# Mutating a nanobody against a DUF2849 domain-containing protein

The starting design was a 126-residue nanobody, modelled against a DUF2849 domain-containing protein from Chelatococcaceae. All structures and binding effects described here were computed, not observed.

Target: MKRAAKGLSLQVVTANALVTGSVVFLTASGTWSRDIAHAQVAEDAATAEASLVCANRDVERDVVVEPYLIDVRREGAAVRPVLMRERIRAQGGPTIRENRTLVHAST

Starting design: EVQLVESGGGLVQPGGSLRLSCAASGRTDSIYSMAWFRQAPGQEREFVAGINWRTGITLYADSVRGRFTNSRDNSKNTLYLQMNSLRAEDTAVYYCAADTRRRVYPSTRPRLYDYWGQGTLVTVSS

Predicted complex (target, then binder):
Amino acid sequence: MKRAAKGLSLQVVTANALVTGSVVFLTASGTWSRDIAHAQVAEDAATAEASLVCANRDVERDVVVEPYLIDVRREGAAVRPVLMRERIRAQGGPTIRENRTLVHAST
Amino acid sequence: EVQLVESGGGLVQPGGSLRLSCAASGRTDSIYSMAWFRQAPGQEREFVAGINWRTGITLYADSVRGRFTNSRDNSKNTLYLQMNSLRAEDTAVYYCAADTRRRVYPSTRPRLYDYWGQGTLVTVSS
Repeated sequence: MKRAAKGLSLQVVTANALVTGSVVFLTASGTWSRDIAHAQVAEDAATAEASLVCANRDVERDVVVEPYLIDVRREGAAVRPVLMRERIRAQGGPTIRENRTLVHAST
Repeated sequence: EVQLVESGGGLVQPGGSLRLSCAASGRTDSIYSMAWFRQAPGQEREFVAGINWRTGITLYADSVRGRFTNSRDNSKNTLYLQMNSLRAEDTAVYYCAADTRRRVYPSTRPRLYDYWGQGTLVTVSS
């Protein structure tokens, strides 16, 4: 069953902190928090894309690894990922420690 | 649900070439990136090459850069890996993987890929 949000797509950027490997979420101030309640919630595609671009700058600065967008819902003041795997991850899921493979981007 | 089927593996001499194919079927509209990984006996799976399915941004492991080329055919939902100048150390089972997470660069980490094929064996030997 395809369950697109009913014309409204709420998204946050998540990644893993480079030093600790912890699951983190991009905040509105451009910092990273382990608490998804602090995440900037993008309410349209343009804002979500801009947030992902900002997150990739932090990859280049060795702050985080593997940033990506996830779908969320608001539940009162809480922010809850739509997918179960992302809800589990937001509760302190597995760290990512194998990010040292050297690669070259090509377009 | 996405299904991936690799083909094109075989036996080849050092310096030779092979082209691997990975046909994707099912919910292919959910794919954001695809990648090739390989695994030699007794080794961990290692990243070979990955591609952002929407933008075409491609990453290569340093060990294959300049020798391997990732490409795609959107009309056939098929990922290709052209492997040139093959060496004995390229001998491995090659796996195709698909990631449904929206990211700019394909991940180099196997555990971040949602779907996997069964693999195709490449043997480089005299």

Numbering is sequential along each chain, not by antibody convention. The nanobody's arginine-rich CDR3 lay across target L52, N56, E66, Y68, L69, R85 and I96, while CDR2 and the neighbouring framework held the target's tail from L102 to S106. Each round mutated the running best, initially this design.

## 1. R101->P

Binder R101 in CDR3 lay against target Y68 and the like-charged R85, and formed a salt bridge with E86. The bottom line on R101->P was poorer predicted binding. No reliable pose emerged; proline probably lacked arginine's reach and constrained the loop's backbone.

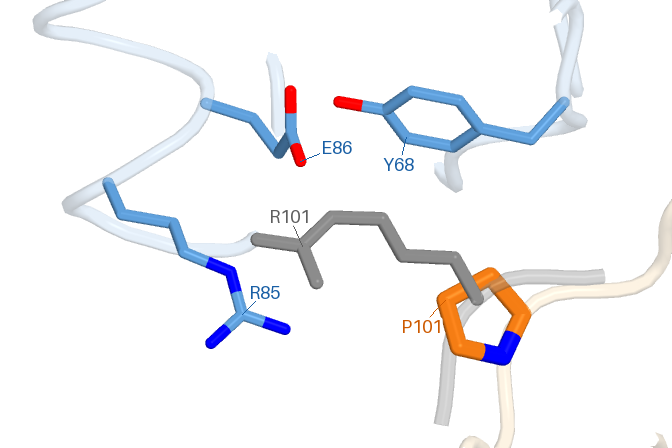
R101->P beside target Y68, R85 and E86, with the old side chain gray, the new one orange and target residues blue. Only one of the repeated predictions is pictured each time, with dashes for its possible hydrogen bonds; the text counts only contacts that most of the models share.

## 2. L112->G

Binder L112 in CDR3 rested against target E66. Compared with the running best, L112->G was predicted to bind far better and was carried forward. Glycine made no lasting contact, but binder T108 gained a backbone hydrogen bond to target E66, while binder R101 lost its bridge to target E86 and binder R109 left target I96. Removing a hydrophobic group beside a carboxylate, or freeing the backbone, may have let the loop settle.

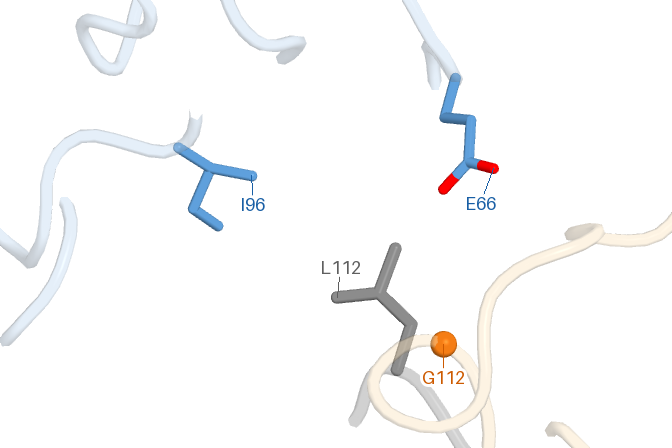
L112->G with target E66 and I96.

## 3. L59->I

Binder L59 in CDR2 touched V103 and A105 of the target's tail. L59->I made the modelled binder less sticky toward the target. Isoleucine met target H104 and A105 instead, suggesting that branching nearer the backbone fitted the tail less well.

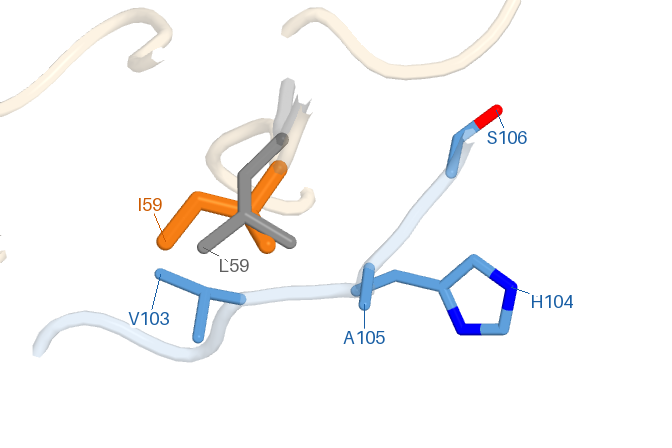
L59->I with target V103, H104, A105 and S106.

## 4. R111->Y

Binder R111 in CDR3 leaned on target I96. With R111->Y, predicted affinity stayed about level, and the running best was retained. Tyrosine kept that contact, so a ring apparently served as well as arginine's aliphatic stem.

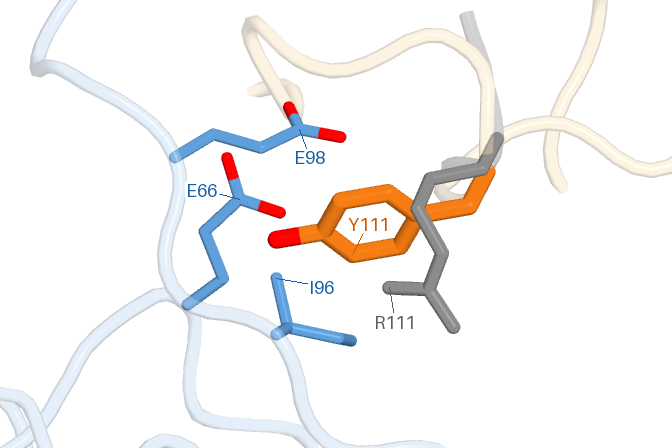
R111->Y with target E66, I96 and E98.

## 5. Y105->K

Binder Y105 in CDR3 lay against N56 on a target helix. After Y105->K, the complex was expected to form less readily. Lysine made a salt bridge with target E60, which seemingly did not repay the loss of the ring's contact with N56.

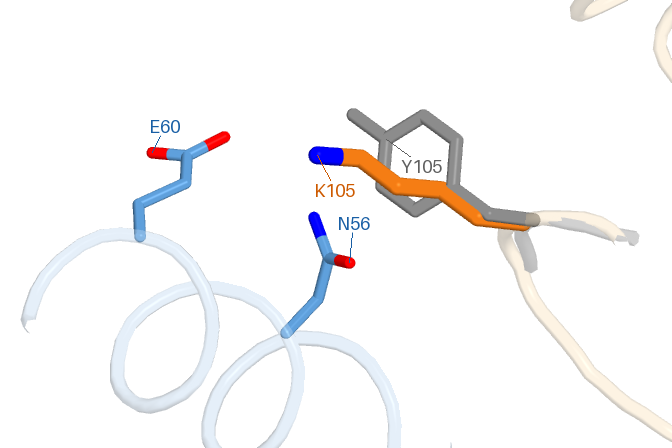
Y105->K with target N56 and E60.

## 6. T100->I and Y105->F

In CDR3, binder T100 had no persistent target contact at this stage, and Y105 touched target N56. The interface with T100->I and Y105->F was predicted to be far worse than that of the running best. The variant had no dependable pose. Each mutation removed a hydroxyl, but this round could not separate their effects.

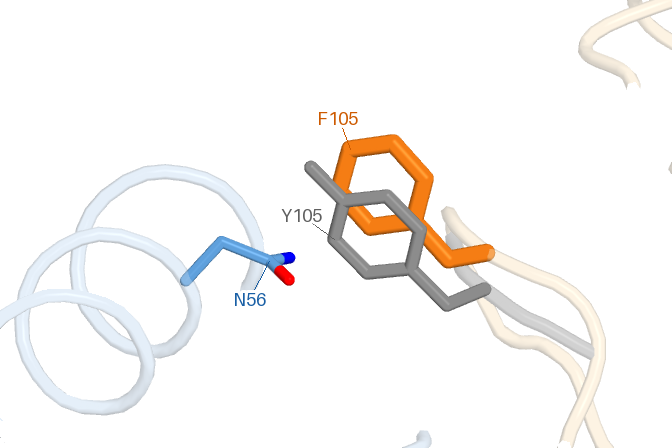
Y105->F with target N56.

## 7. S107->R

Binder S107 in CDR3 hydrogen-bonded to target E66. For S107->R, the verdict was much poorer predicted binding. The model could not place the variant with confidence. Although arginine can pair with glutamate, it may have been too large for a spot already flanked by binder R103 and R109.

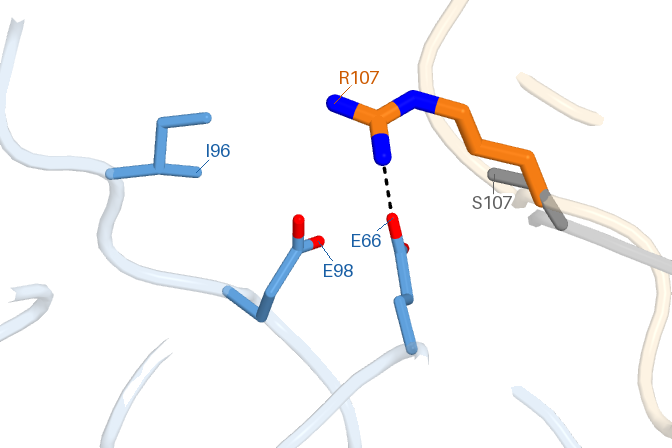
S107->R with target E66, I96 and E98.

## 8. T58->S

Binder T58 in CDR2 shared a main-chain hydrogen bond with target S106. Against the running best, T58->S was computed to be roughly equivalent and was not kept. The bond persisted, as would be expected of one that needs no side chain.

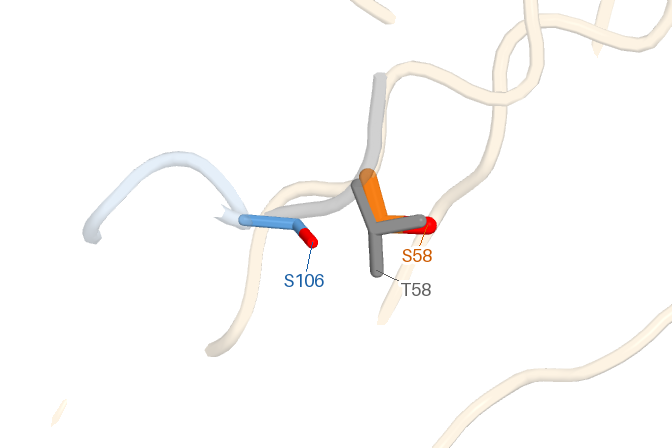
T58->S with target S106.

## 9. V104->L

Binder V104 in CDR3 sat against helical target residues L52 and N56. V104->L rendered the binder stickier in the prediction and joined the running best. Leucine touched the same pair, and its longer hydrophobic side chain probably covered the helix more fully.

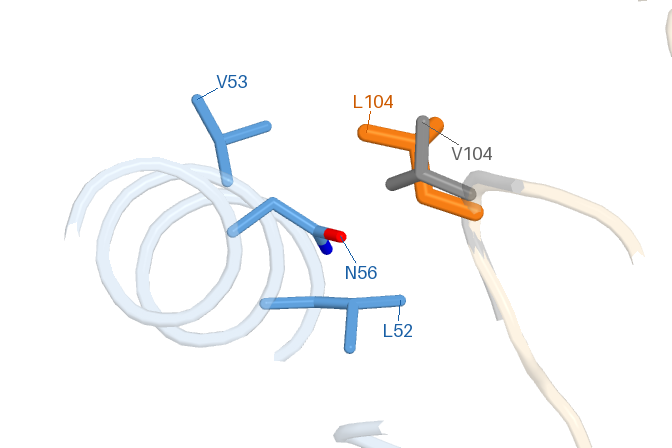
V104->L with target L52, V53 and N56.

## 10. S107->Y

This round returned to binder S107 and its hydrogen bond with target E66. With S107->Y, predicted affinity fell sharply. Tyrosine still bonded to E66 and lay against it, but the pose moved. Binder R111 gained a salt bridge to that glutamate, whereas binder R103 lost its bridge and backbone bond there, and R109 its packing. The ring's bulk appeared to displace its neighbours.

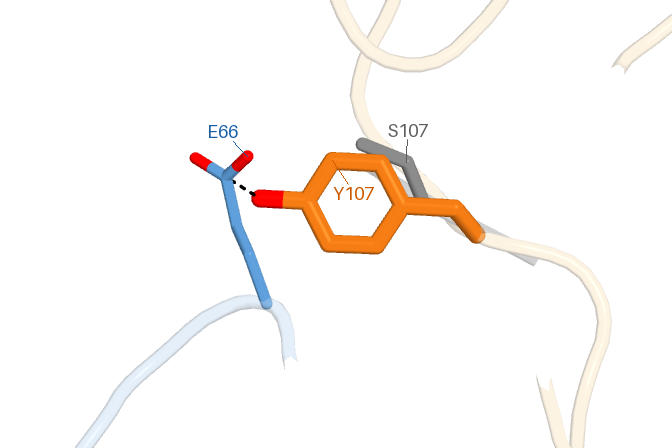
S107->Y with target E66.

## 11. R102->H and R103->H

In CDR3, binder R102 engaged target Q11 by a hydrogen bond, D71 by a salt bridge, and L69 through both backbone and packing. Binder R103 touched target Y68 and bonded to the backbone and carboxylate of E66. With R102->H and R103->H, the complex was predicted to form less readily.

In a shifted pose, binder H102 kept target L69 and bonded to E49, binder H103 merely rested on target E66 and Y68, and binder L104 reached target V53. Both salt bridges were gone, plausibly because histidine is shorter and mostly uncharged, but neither mutation could be blamed individually.

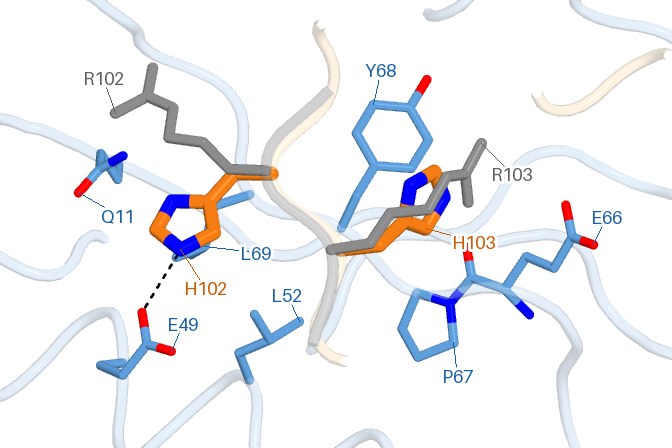
R102->H and R103->H with target Q11, E49, E66, Y68 and L69.

## 12. S107->Q

The hydrogen bond from binder S107 to target E66 was next tested with S107->Q. The predicted interface was worse than that of the running best. Glutamine only grazed E66 and the pose shifted, with binder R111 again bridging to it while R103 lost its bridge and R109 its packing. All three replacements were larger than serine, pointing to limited room.

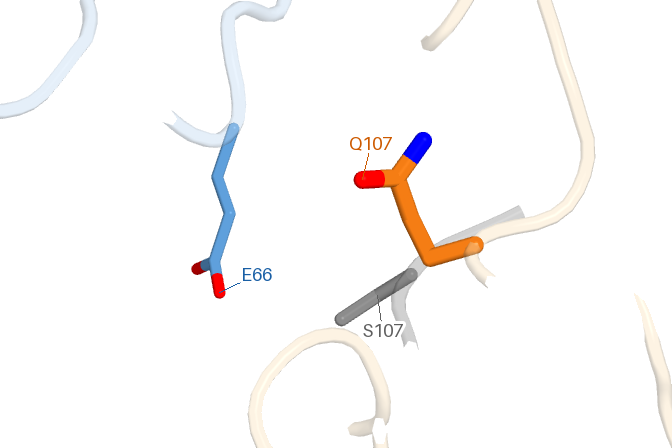
S107->Q with target E66.

## 13. T108->I and R111->Y

In CDR3, binder T108 brushed target E66, T101 and V103, while binder R111 contacted target I96. Together, T108->I and R111->Y improved predicted binding, and both were carried forward.

Binder Y111 touched target E66 as well as I96, while binder I108 lightly met target E66, V103 and A105. The tail seemed to reseat, with binder F47 gaining target A105 and binder L59 gaining target S106 and T107. R111->Y had been neutral on an earlier design, but T108->I was never tested alone, so the credit belonged to the pair.

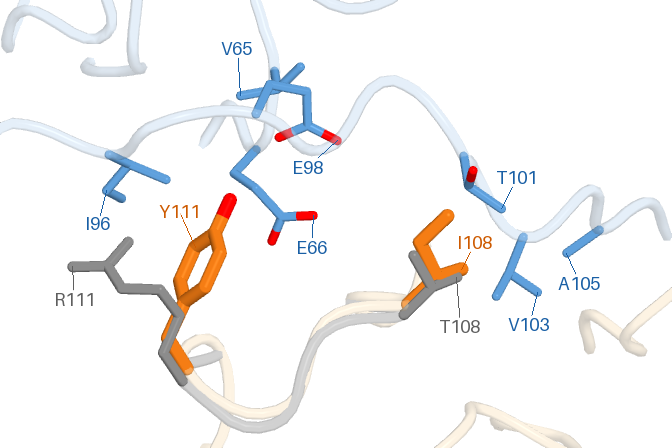
T108->I and R111->Y with target E66, I96, V103 and A105.

## 14. Y111->E

Binder Y111 now spanned target E66 and I96. Relative to the running best, Y111->E was computed to bind far worse. No trustworthy pose was found. Unlike arginine or tyrosine, glutamate would bring negative charge near target E66 and E98 and offer little surface to I96.

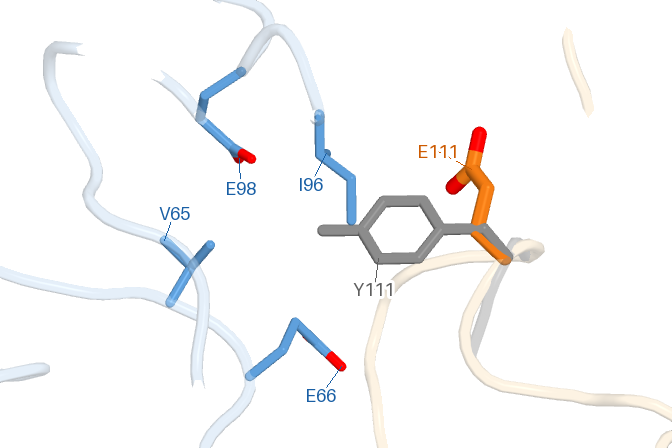
Y111->E, laid onto the earlier design's pose, with target V65, E66, I96 and E98.

## 15. R102->L

Binder R102 bonded to target Q11, D71 and the backbone of L69. R102->L left the modelled binder about as sticky as before and was not adopted. Leucine lost the side-chain bonds but kept the backbone bond and nestled against L69. Elsewhere, binder R54 gained a salt bridge to target E49, and binder R101 left target R85. The arginine's polar contacts thus seemed replaceable.

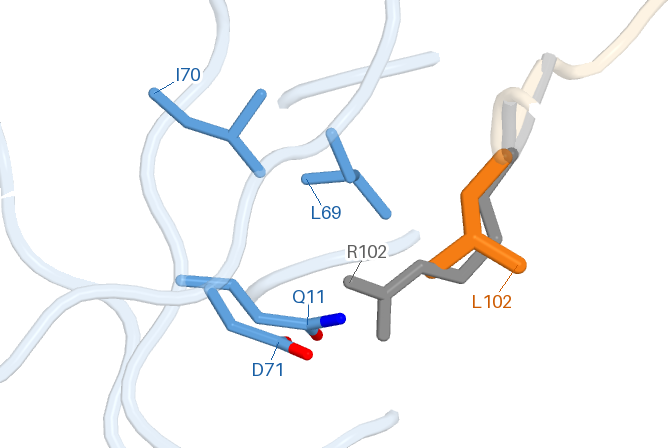
R102->L with target Q11, L69, I70 and D71.

## 16. D114->N

Binder D114 in CDR3 formed a salt bridge with target R85. With D114->N, predicted affinity dropped steeply. Asparagine hardly reached R85, the pose changed, and the tail contacts gained in round 13 disappeared. Because the two side chains are similar in size, the lost charge was the likely cause, particularly with positive binder R101 also near target R85.

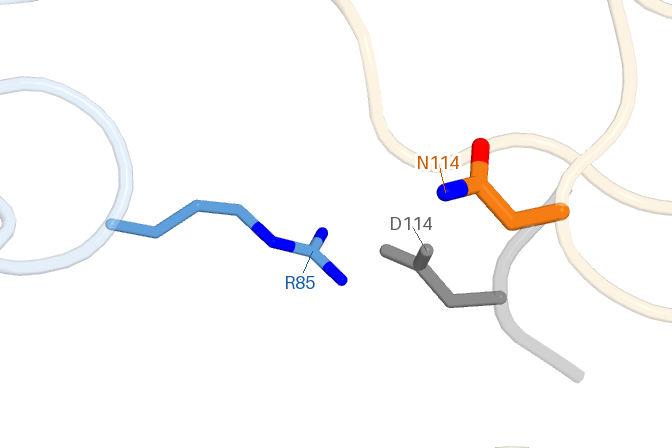
D114->N with target R85.

## 17. Y105->F

Binder Y105 now touched target N56 and T107. After Y105->F, the complex was expected to form about as readily, and the running best stood. Phenylalanine kept only N56, so the hydroxyl appeared dispensable. This cast suspicion on T100->I in round 6, although the background had since changed.

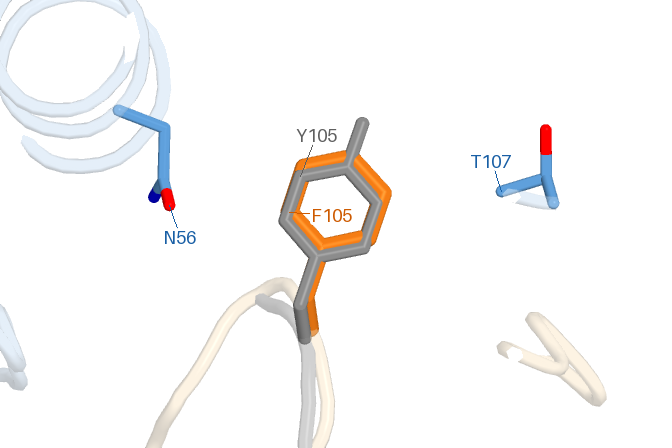
Y105->F with target N56 and T107.

## The final design and the target's preferences

The best design came from round 13 and carried V104->L, T108->I, R111->Y and L112->G. It had a confidently modelled interface and far better predicted binding than the start.

Final design: EVQLVESGGGLVQPGGSLRLSCAASGRTDSIYSMAWFRQAPGQEREFVAGINWRTGITLYADSVRGRFTNSRDNSKNTLYLQMNSLRAEDTAVYYCAADTRRRLYPSIRPYGYDYWGQGTLVTVSS

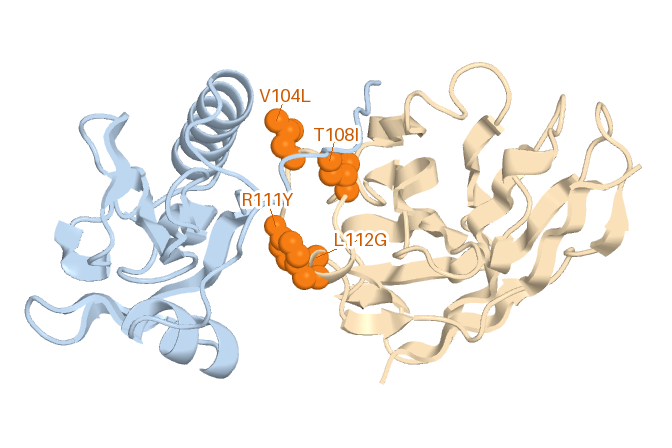
The final complex, with the target pale blue, the binder pale orange and side chains that differ from the start as orange spheres.

The predictions favored an interface built around two target charges. Target E66 was held by binder R103, R109 and a small hydrogen-bonding serine at 107, with glycine preferred to leucine at 112. Target R85 called for a negative charge at binder 114.

Around these, they favored leucine at binder 104 against target L52 and N56, an aromatic ring at 105, and arginine over proline at 101 beside target Y68. Tyrosine at binder 111 suited target I96, giving a gain when paired with isoleucine at 108. Binder 102 accepted arginine or leucine, each bonding to the backbone of target L69. The target's tail was held by binder F47, Y60, D62, R65 and L59, where leucine outdid isoleucine.

The changes to avoid, by these predictions, were larger side chains at binder 107, negative charge at 111, neutralizing 114, lysine at 105, paired histidines at 102 and 103, and possibly isoleucine at 100.